A nanobody against a RelE/ParE family toxin from Sphaerotilaceae

The starting design is a 114-residue nanobody that sits against one face of a helix in its target, a type II toxin-antitoxin system RelE/ParE family toxin from Sphaerotilaceae. The target sequence may be one domain of that protein. All structures and binding effects described here come from computation, not from experiment.

Target sequence: MRARWTREARAQLKHQVHYLAERNRQAADRLYLDAHAAADLIARHPEFGRPIDPRVREWGIGREKRYLLRYVPKALVVDIVEFWHTAQERSLPA

Starting nanobody: QVQLVESGGGLVQAGGSLRLSCAASGSTLSNYSMGWYRQAPGKQRELVAAIFLAGSAFYADSVKGRFTLSRDNAKNTVYLQMNSLKPEDTAVYYCNVLGSDEYWGQGTQVTVSS

A model of the two together, with the target as the first chain:
């Protein structure tokens, strides 16, 4: 099974990497690589993420799970549908 | 070509501790997310822990709170500290680049007696 990033999720990742790069280029590079490594891991093990509804699972990136990756397992691919920083979503219901 | 050598396994009584090492040659481990895997007799190889470039770690539920993954970039080595060992942890332990099927070493045997 392979990971497939939606247009929205790719844009969200690029946004977060760019934002972080303005403060710490090295950390931004690590985030980019870790996001793709995580996507590859969950494509091989879709069951590792936490289910948040019948279709969508969630994977935390970072020691404090500062970034979240949401995905939908499908027959031949895992769709990466969302990527965001948890501080931006702290006031919203999970 | 990346070559990975696991060490630090052995026989230990339940409740004991071991520290496994994964040393690399042919590449710099700090450029890769790394995983520790284990395979017990008659079972499939399973991911036990992973460390990402930013330092975040994943632990399987069966080992969370007992195992700690770390890396020493100066020694080009990743470690798995295993505490409160149980007979169920008995397996051959392997390290690899996370998600790779290519760089399996010989592994290191961990045997936990009751």
């Amino acid at each position: 099974m392979r990971a497939r990033w939606t247009r929205e999720a790719r844009a969200q990742l690029k946004h977060q990497v760019h934002y972080l790069a303005e403060r710490n280029r090295q950390a931004a590079d690590r985030l980019y690589l870790d996001a793709h490594a995580a996507a590859d891991l969950i494509a091989r093990h879709p069951e590792f993420g936490r289910p948040i509804d019948p279709r969508v699972r969630e994977w935390g990136i970072g020691r404090e799970k500062r970034y979240l990756l949401r995905y939908v397992p499908k027959a031949l691919v895992v769709d990466i549908v969302e990527f965001w920083h948890t501080a931006q979503e702290r006031s919203l219901p999970a | 070509q990346v070559q990975l050598v696991e060490s630090g396994g052995g026989l230990v009584q339940a409740g004991g501790s071991l520290r496994l090492s994964c040393a690399a040659s042919g590449s710099t481990l700090s450029n890769y997310s790394m995983g520790w895997y284990r395979q017990a007799p008659g079972k499939q190889r399973e991911l036990v822990a992973a460390i990402f470039l930013a330092g975040s770690a994943f632990y399987a539920d069966s080992v969370k709170g007992r195992f700690t993954l770390s890396r020493d970039n100066a020694k080009n080595t990743v470690y798995l500290q295993m505490n409160s060992l149980k007979p169920e942890d008995t397996a051959v332990y392997y390290c690899n680049v996370l998600g790779s099927d290519e760089y399996w070493g010989q592994g290191t045997q961990v045997t936990v007696s009751s």

Residues are numbered sequentially along each chain, without an antibody numbering scheme. In the nanobody's CDR2, Phe52 rests on target Asp34, Ala37 and Ala38, and Leu53 lies against target Arg30, Leu33 and Asp34. Target Asp34 also takes hydrogen bonds from the backbone of binder Leu53 and Ala54, and from Ser33 in CDR1. Further along CDR2, Ser56 meets target Gly62, in a loop, and Phe58 meets target Phe48 and Trp59. Framework Leu47 and CDR3 Leu98 both contact target Leu41. Each round makes one substitution in the current lead, the best design so far, and is judged against it.

Round 1. Ser56His replaces the small CDR2 residue that lies against target Gly62. Predicted binding is essentially unchanged, and the starting design remains the current lead. His56 reaches target Ile61 as well as Gly62. Elsewhere, binder Leu47 gains contact with target His45, and binder Asp101 forms a salt bridge with target Arg44. There appears to be room for a ring beside this loop, but the added contacts bring no clear net gain.

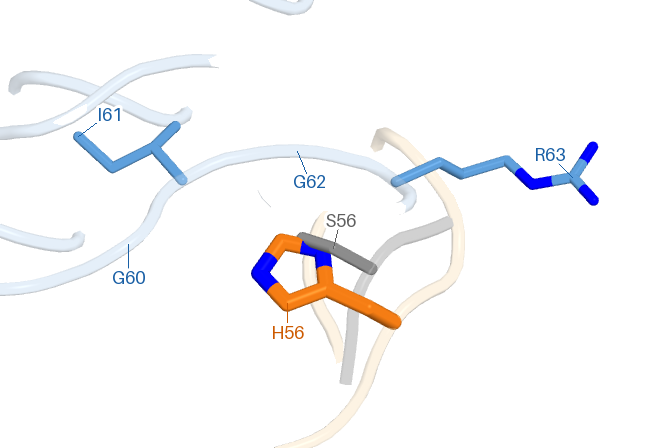
Ser56His beside target Gly60, Ile61, Gly62 and Arg63, with the old side chain in gray, the new one in orange and the target's residues in blue. The close-ups each come from a single predicted structure, whose polar contacts are dashed; the discussion ignores those that don't recur across predictions.

Round 2. Gly99Asp adds an acidic side chain in CDR3, where the glycine only grazes target Arg44. Computed binding goes down, and Gly99 stays. The variant has no reliable modelled placement, so its contacts are unknown. An aspartate near an arginine might suggest a salt bridge, but target Asp40 is also nearby and could repel it. The loop may also need a backbone shape that glycine adopts more easily.

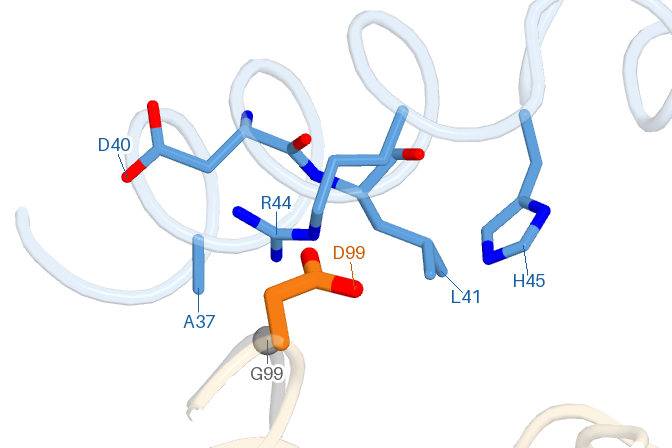
Gly99Asp, overlaid on the earlier design's pose, with target Asp40, Leu41, Arg44 and His45.

Round 3. Ser56Arg puts a long, positively charged side chain at the CDR2 position touching target Gly62. Predicted binding is weaker, so the substitution is dropped. How this variant sits is uncertain. Since histidine is tolerated here, being larger than serine is unlikely to be the whole problem. Arginine's greater reach, or its charge close to target Arg63, is a more plausible cause.

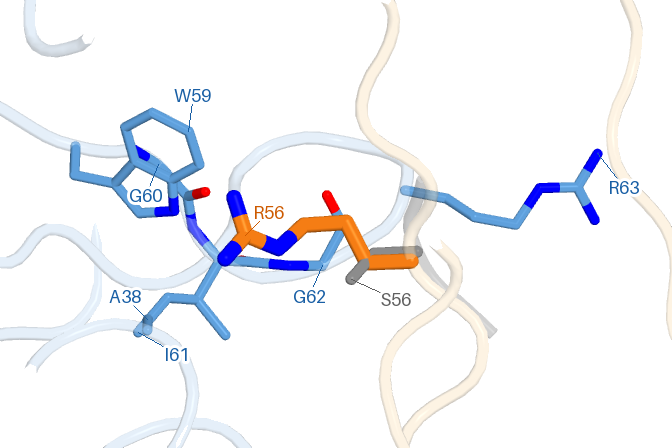
Ser56Arg, superimposed on the earlier design's pose, near target Trp59, Ile61, Gly62 and Arg63.

Round 4. Ala57Thr changes a CDR2 residue that has no consistent contact with the target. Predicted binding is improved, and this variant becomes the current lead. Thr57 makes no lasting contact either, so the contacts do not explain the gain. One possibility is that threonine, which is branched at its beta carbon and favors extended backbone, steadies the segment carrying the neighboring Phe58.

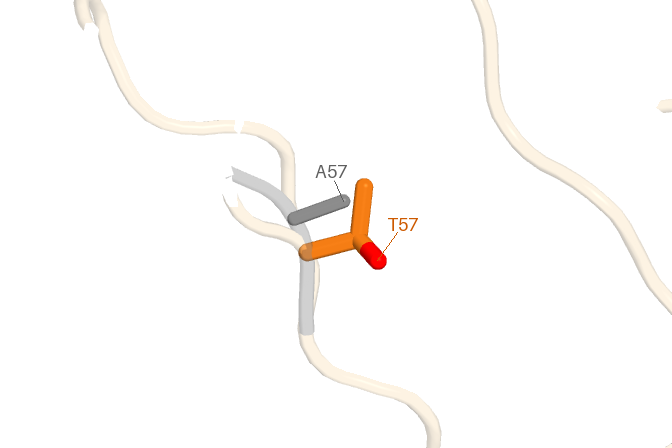
Ala57Thr, with no target residue close enough to be drawn.

Round 5. Phe52Asn exchanges an aromatic ring in CDR2 for a short amide. In the current lead, that ring touches target Asp34, Ala37, Ala38 and Trp59. Computed binding goes down sharply, and Phe52 is kept. No dependable arrangement of the complex emerges. The small target alanines probably leave a shallow, nonpolar patch on the helix, bordered by the tryptophan, which a phenyl ring can cover and asparagine cannot.

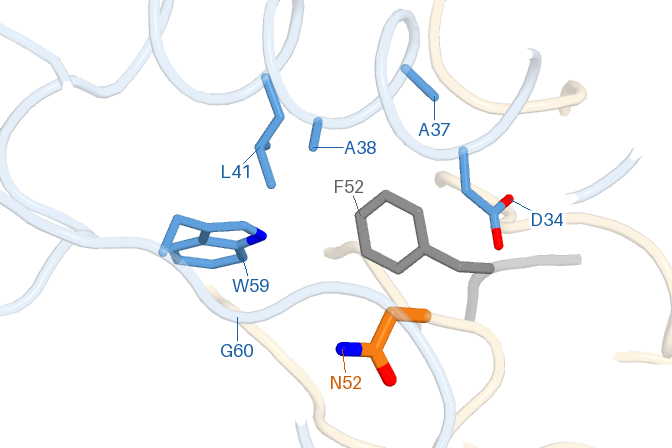
Ala37, Ala38, Asp34 and Trp59 of the target around the Phe52Asn substitution.

Round 6. Phe52Glu places a carboxylate where the same ring meets the target helix and Trp59. Predicted binding is much weaker, and the current lead stands. Again the model cannot place the nanobody with confidence. Losing the ring may be enough to account for this, and burying a negative charge next to target Asp34 would be expected to add to the cost.

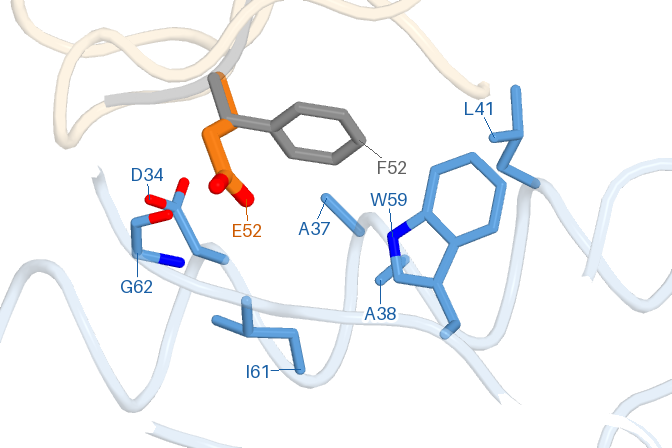
Phe52Glu, laid over the earlier design's pose, with target Asp34, Ala37, Ala38 and Trp59.

Round 7. Leu53Tyr alters the CDR2 residue whose side chain lies against target Arg30, Leu33 and Asp34 and whose backbone hydrogen-bonds to Asp34. Predicted binding is greatly reduced, and Leu53 is retained. The variant's position on the target is unresolved. Leucine seems to fit closely between target Leu33 and the aliphatic stem of Arg30, where a longer, rigid ring may not settle without moving the backbone.

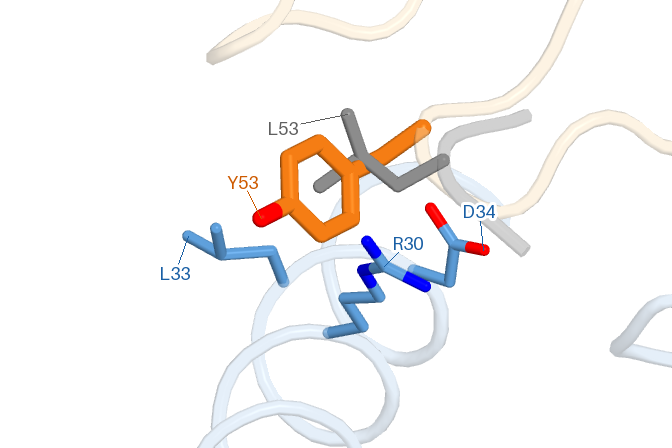
Leu53Tyr alongside target Arg30, Leu33 and Asp34.

Round 8. Ala54Asp introduces an acid at a CDR2 position that engages the target through a backbone hydrogen bond to Asp34. Computed binding falls steeply, so the substitution is not carried forward. There is no trustworthy model of the new contacts. A likely reason is that it brings a second carboxylate close to target Asp34, at a spot where the loop must approach closely to donate its hydrogen bonds.

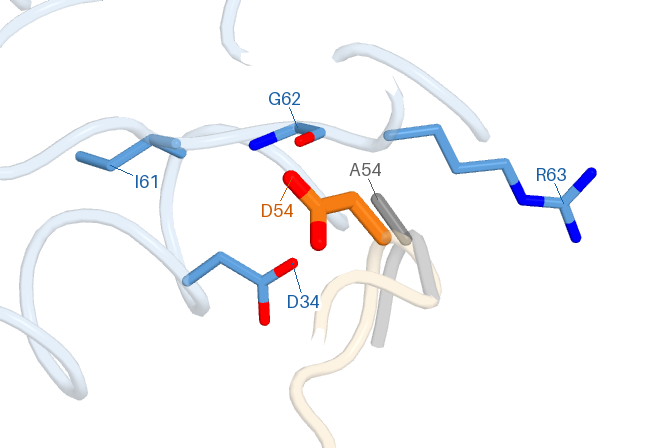
Ala54Asp, set on the earlier design's pose, with target Asp34, Ile61, Gly62 and Arg63.

Round 9. Leu53Phe puts a purely hydrophobic ring in place of the leucine that contacts target Arg30, Leu33 and Asp34. Predicted binding is far weaker, leaving the current lead in place. As with tyrosine, the complex is not modelled with any certainty. Phenylalanine lacks the hydroxyl, so that group is unlikely to explain round 7 by itself. Together, the two results suggest that side-chain shape matters here and that hydrophobicity is not enough.

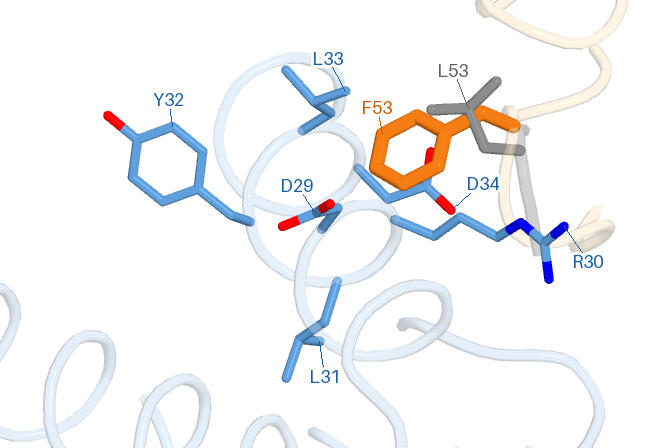
Leu53Phe beside the target segment from Asp29 to Asp34, including Arg30 and Leu33.

Round 10. Ala54Gly removes the methyl group from a residue whose backbone bonds to target Asp34. Predicted binding is reduced, and the substitution is set aside. The variant does not settle into a well-defined position. Glycine can in principle donate the same hydrogen bond, so the loss may come from a more flexible loop or from having less nonpolar surface facing the target.

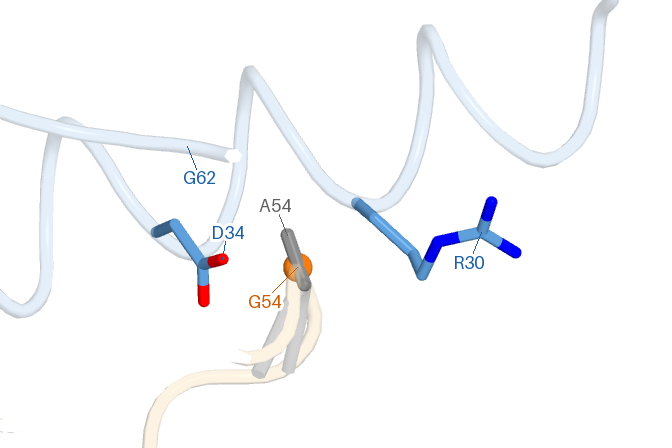
Ala54Gly with target Arg30, Asp34 and Gly62.

Round 11. Ala54Leu gives the same position, so far linked to the target only by its backbone bond to Asp34, a larger aliphatic side chain. Computed binding goes up by a large margin, and the variant, carrying Ala54Leu+Ala57Thr, becomes the current lead. Leu54 keeps the hydrogen bond and adds contacts with target Arg30, Leu31 and Gly62. It appears to fill a space between the helix and the loop that alanine leaves open. That reading fits the whole series: glycine fills less of the space, while aspartate brings charge to a site better suited to hydrocarbon.

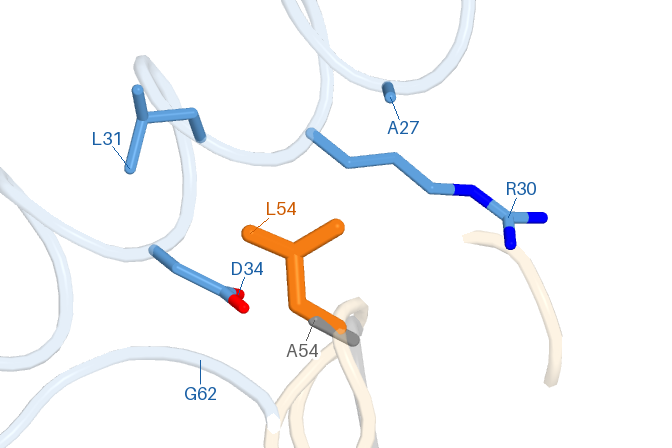
Ala54Leu among target Ala27, Arg30, Leu31, Asp34 and Gly62.

Round 12. Leu53Ile swaps in an isomer of the leucine that sits against target Arg30, Leu33 and Asp34. Predicted binding is much reduced, and leucine stays. Ile53 touches the same target residues and keeps the backbone hydrogen bond to Asp34, so the contacts do not account for the drop. Branching closer to the backbone may strain the loop or loosen the fit. With the aromatic substitutions, this points to a preference for leucine's particular shape.

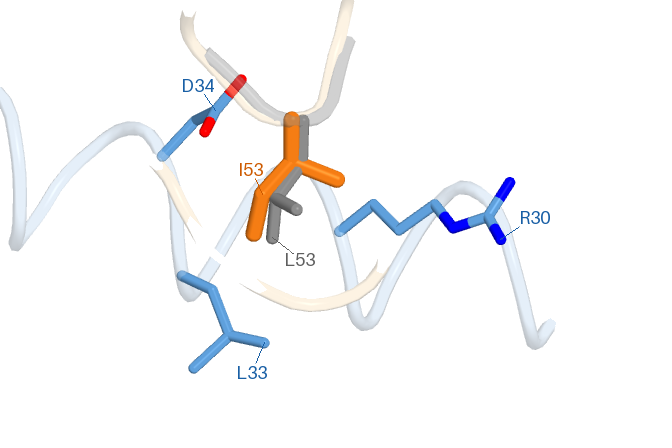
Leu53Ile next to target Arg30, Leu33 and Asp34.

Round 13. Ser33Ala removes the hydroxyl from the CDR1 serine that hydrogen-bonds to target Asp34. Predicted binding is stronger, and the substitution joins the current lead. Ala33 lacks that bond and makes only light contact with target Ala37, which hardly explains the gain. Perhaps the serine's bond does not repay the cost of shedding water from its hydroxyl, given that Asp34 already has partners in the CDR2 backbone.

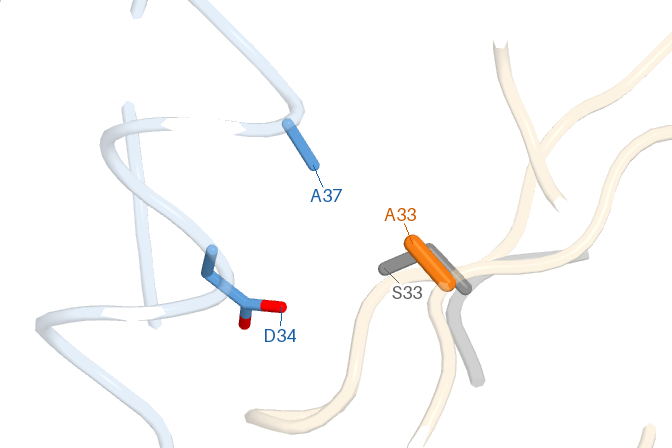
Ser33Ala with target Asp34 and Ala37.

Round 14. Asn31His changes a CDR1 residue that just brushes target Leu33. Computed binding stays about level, so the current lead keeps Asn31. His31 makes the same marginal contact. The position seems to lie at the rim of the interface, where exchanging one polar side chain for another has little effect.

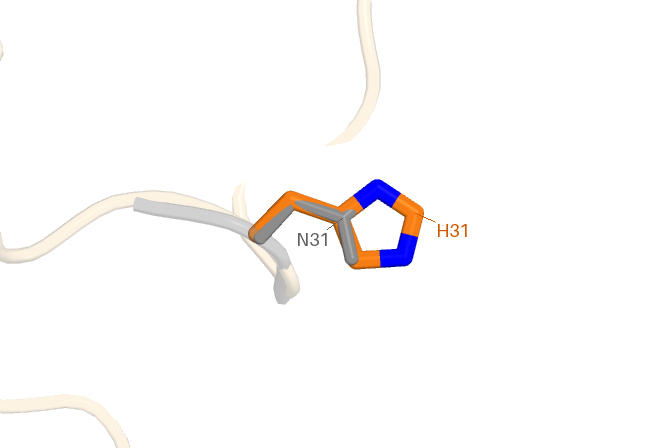
Asn31His, with no target residue near enough to be shown.

Round 15. Phe52Ile offers a branched aliphatic side chain in place of the ring that covers target Asp34, Ala37, Ala38 and Trp59. Predicted binding is far weaker, and the ring is retained. The modelled placement is too uncertain to give contacts. Because isoleucine is nonpolar, polarity alone probably does not explain the earlier losses at this position. The patch seems to call for the breadth and flat face of phenylalanine.

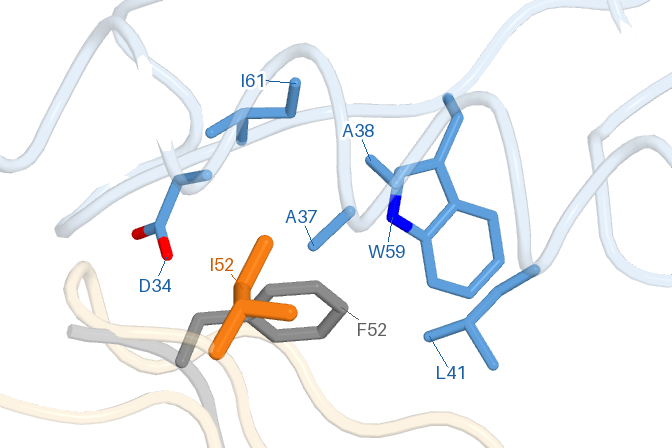
Phe52Ile facing target Asp34, Ala37, Ala38, Leu41 and Trp59.

Round 16. Phe52Gln brings a flexible, neutral amide to that same site between the target helix and Trp59. Computed binding drops heavily, and the current lead is unchanged. Gln52 contacts target Asp34 and Ile61 and hydrogen-bonds to the backbone of Gly60 and Gly62, but no longer touches Ala37, Ala38 or Trp59. Elsewhere, binder Leu47 picks up target Phe48, and binder Asp101 meets target Arg44. These new interactions apparently cannot make up for uncovering the nonpolar patch.

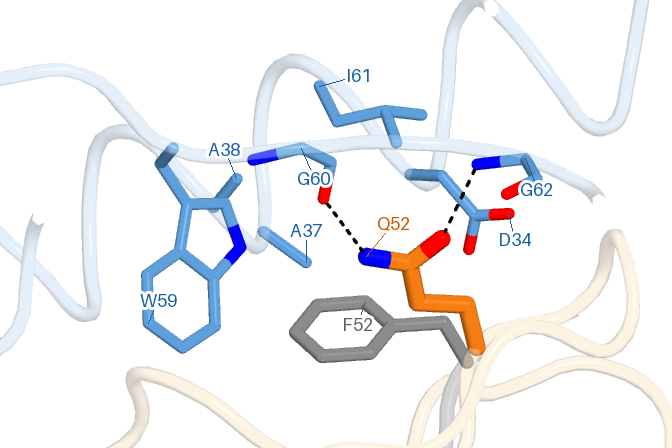
Phe52Gln with target Asp34, Ala37, Ala38 and the stretch from Trp59 to Gly62.

Round 17. Thr28Ser trims a methyl group from a CDR1 residue with no persistent target contact. Predicted binding is effectively the same, and Thr28 stays. Ser28 also stays clear of the target, as might be expected for a conservative change away from the interface.

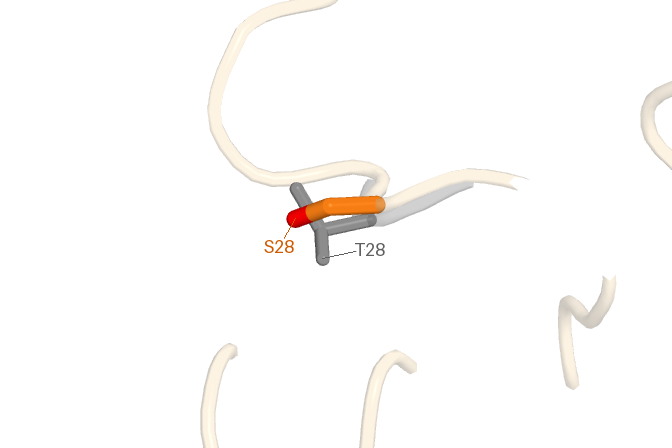
Thr28Ser, with no target residue within drawing range.

The best design overall is the lead from round 13, Ser33Ala+Ala54Leu+Ala57Thr. Its predicted binding is much stronger than that of the starting design, and its interface is modelled with confidence.

Final nanobody: QVQLVESGGGLVQAGGSLRLSCAASGSTLSNYAMGWYRQAPGKQRELVAAIFLLGSTFYADSVKGRFTLSRDNAKNTVYLQMNSLKPEDTAVYYCNVLGSDEYWGQGTQVTVSS

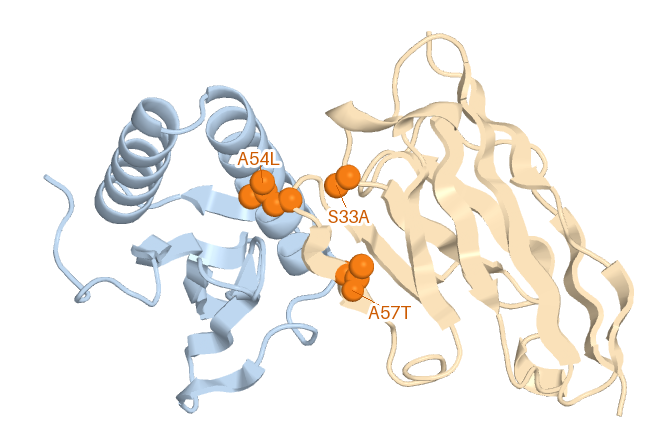
The whole final complex, with the target in pale blue, the binder in pale orange and the side chains that differ from the start as orange spheres.

Against this target, the predictions favor a largely hydrophobic CDR2 whose backbone, at positions 53 and 54, hydrogen-bonds to target Asp34. They favor phenylalanine at binder position 52, over target Ala37, Ala38 and Trp59, and leucine at 53, against target Arg30 and Leu33. A second leucine at 54, reaching target Arg30, Leu31 and Gly62, gives the largest predicted gain. The interface is completed by binder Phe58 on target Phe48 and Trp59, binder Leu98 on target Leu41, and a backbone hydrogen bond from binder Gly99 to target Arg44. Phe58 and Leu98 are not varied, so their tolerance is unknown. Alanine at binder position 33 and threonine at 57 are also favored, for less clear reasons.

The predictions disfavor polar, acidic or branched aliphatic replacements at binder position 52, aromatic rings or isoleucine at 53, aspartate or glycine at 54, arginine at 56 and aspartate at 99. Histidine at 31 or 56 and serine at 28 make little difference. Overall, they favor closely fitting nonpolar side chains around the backbone bonds to target Asp34, and none of the added charges tried here helps.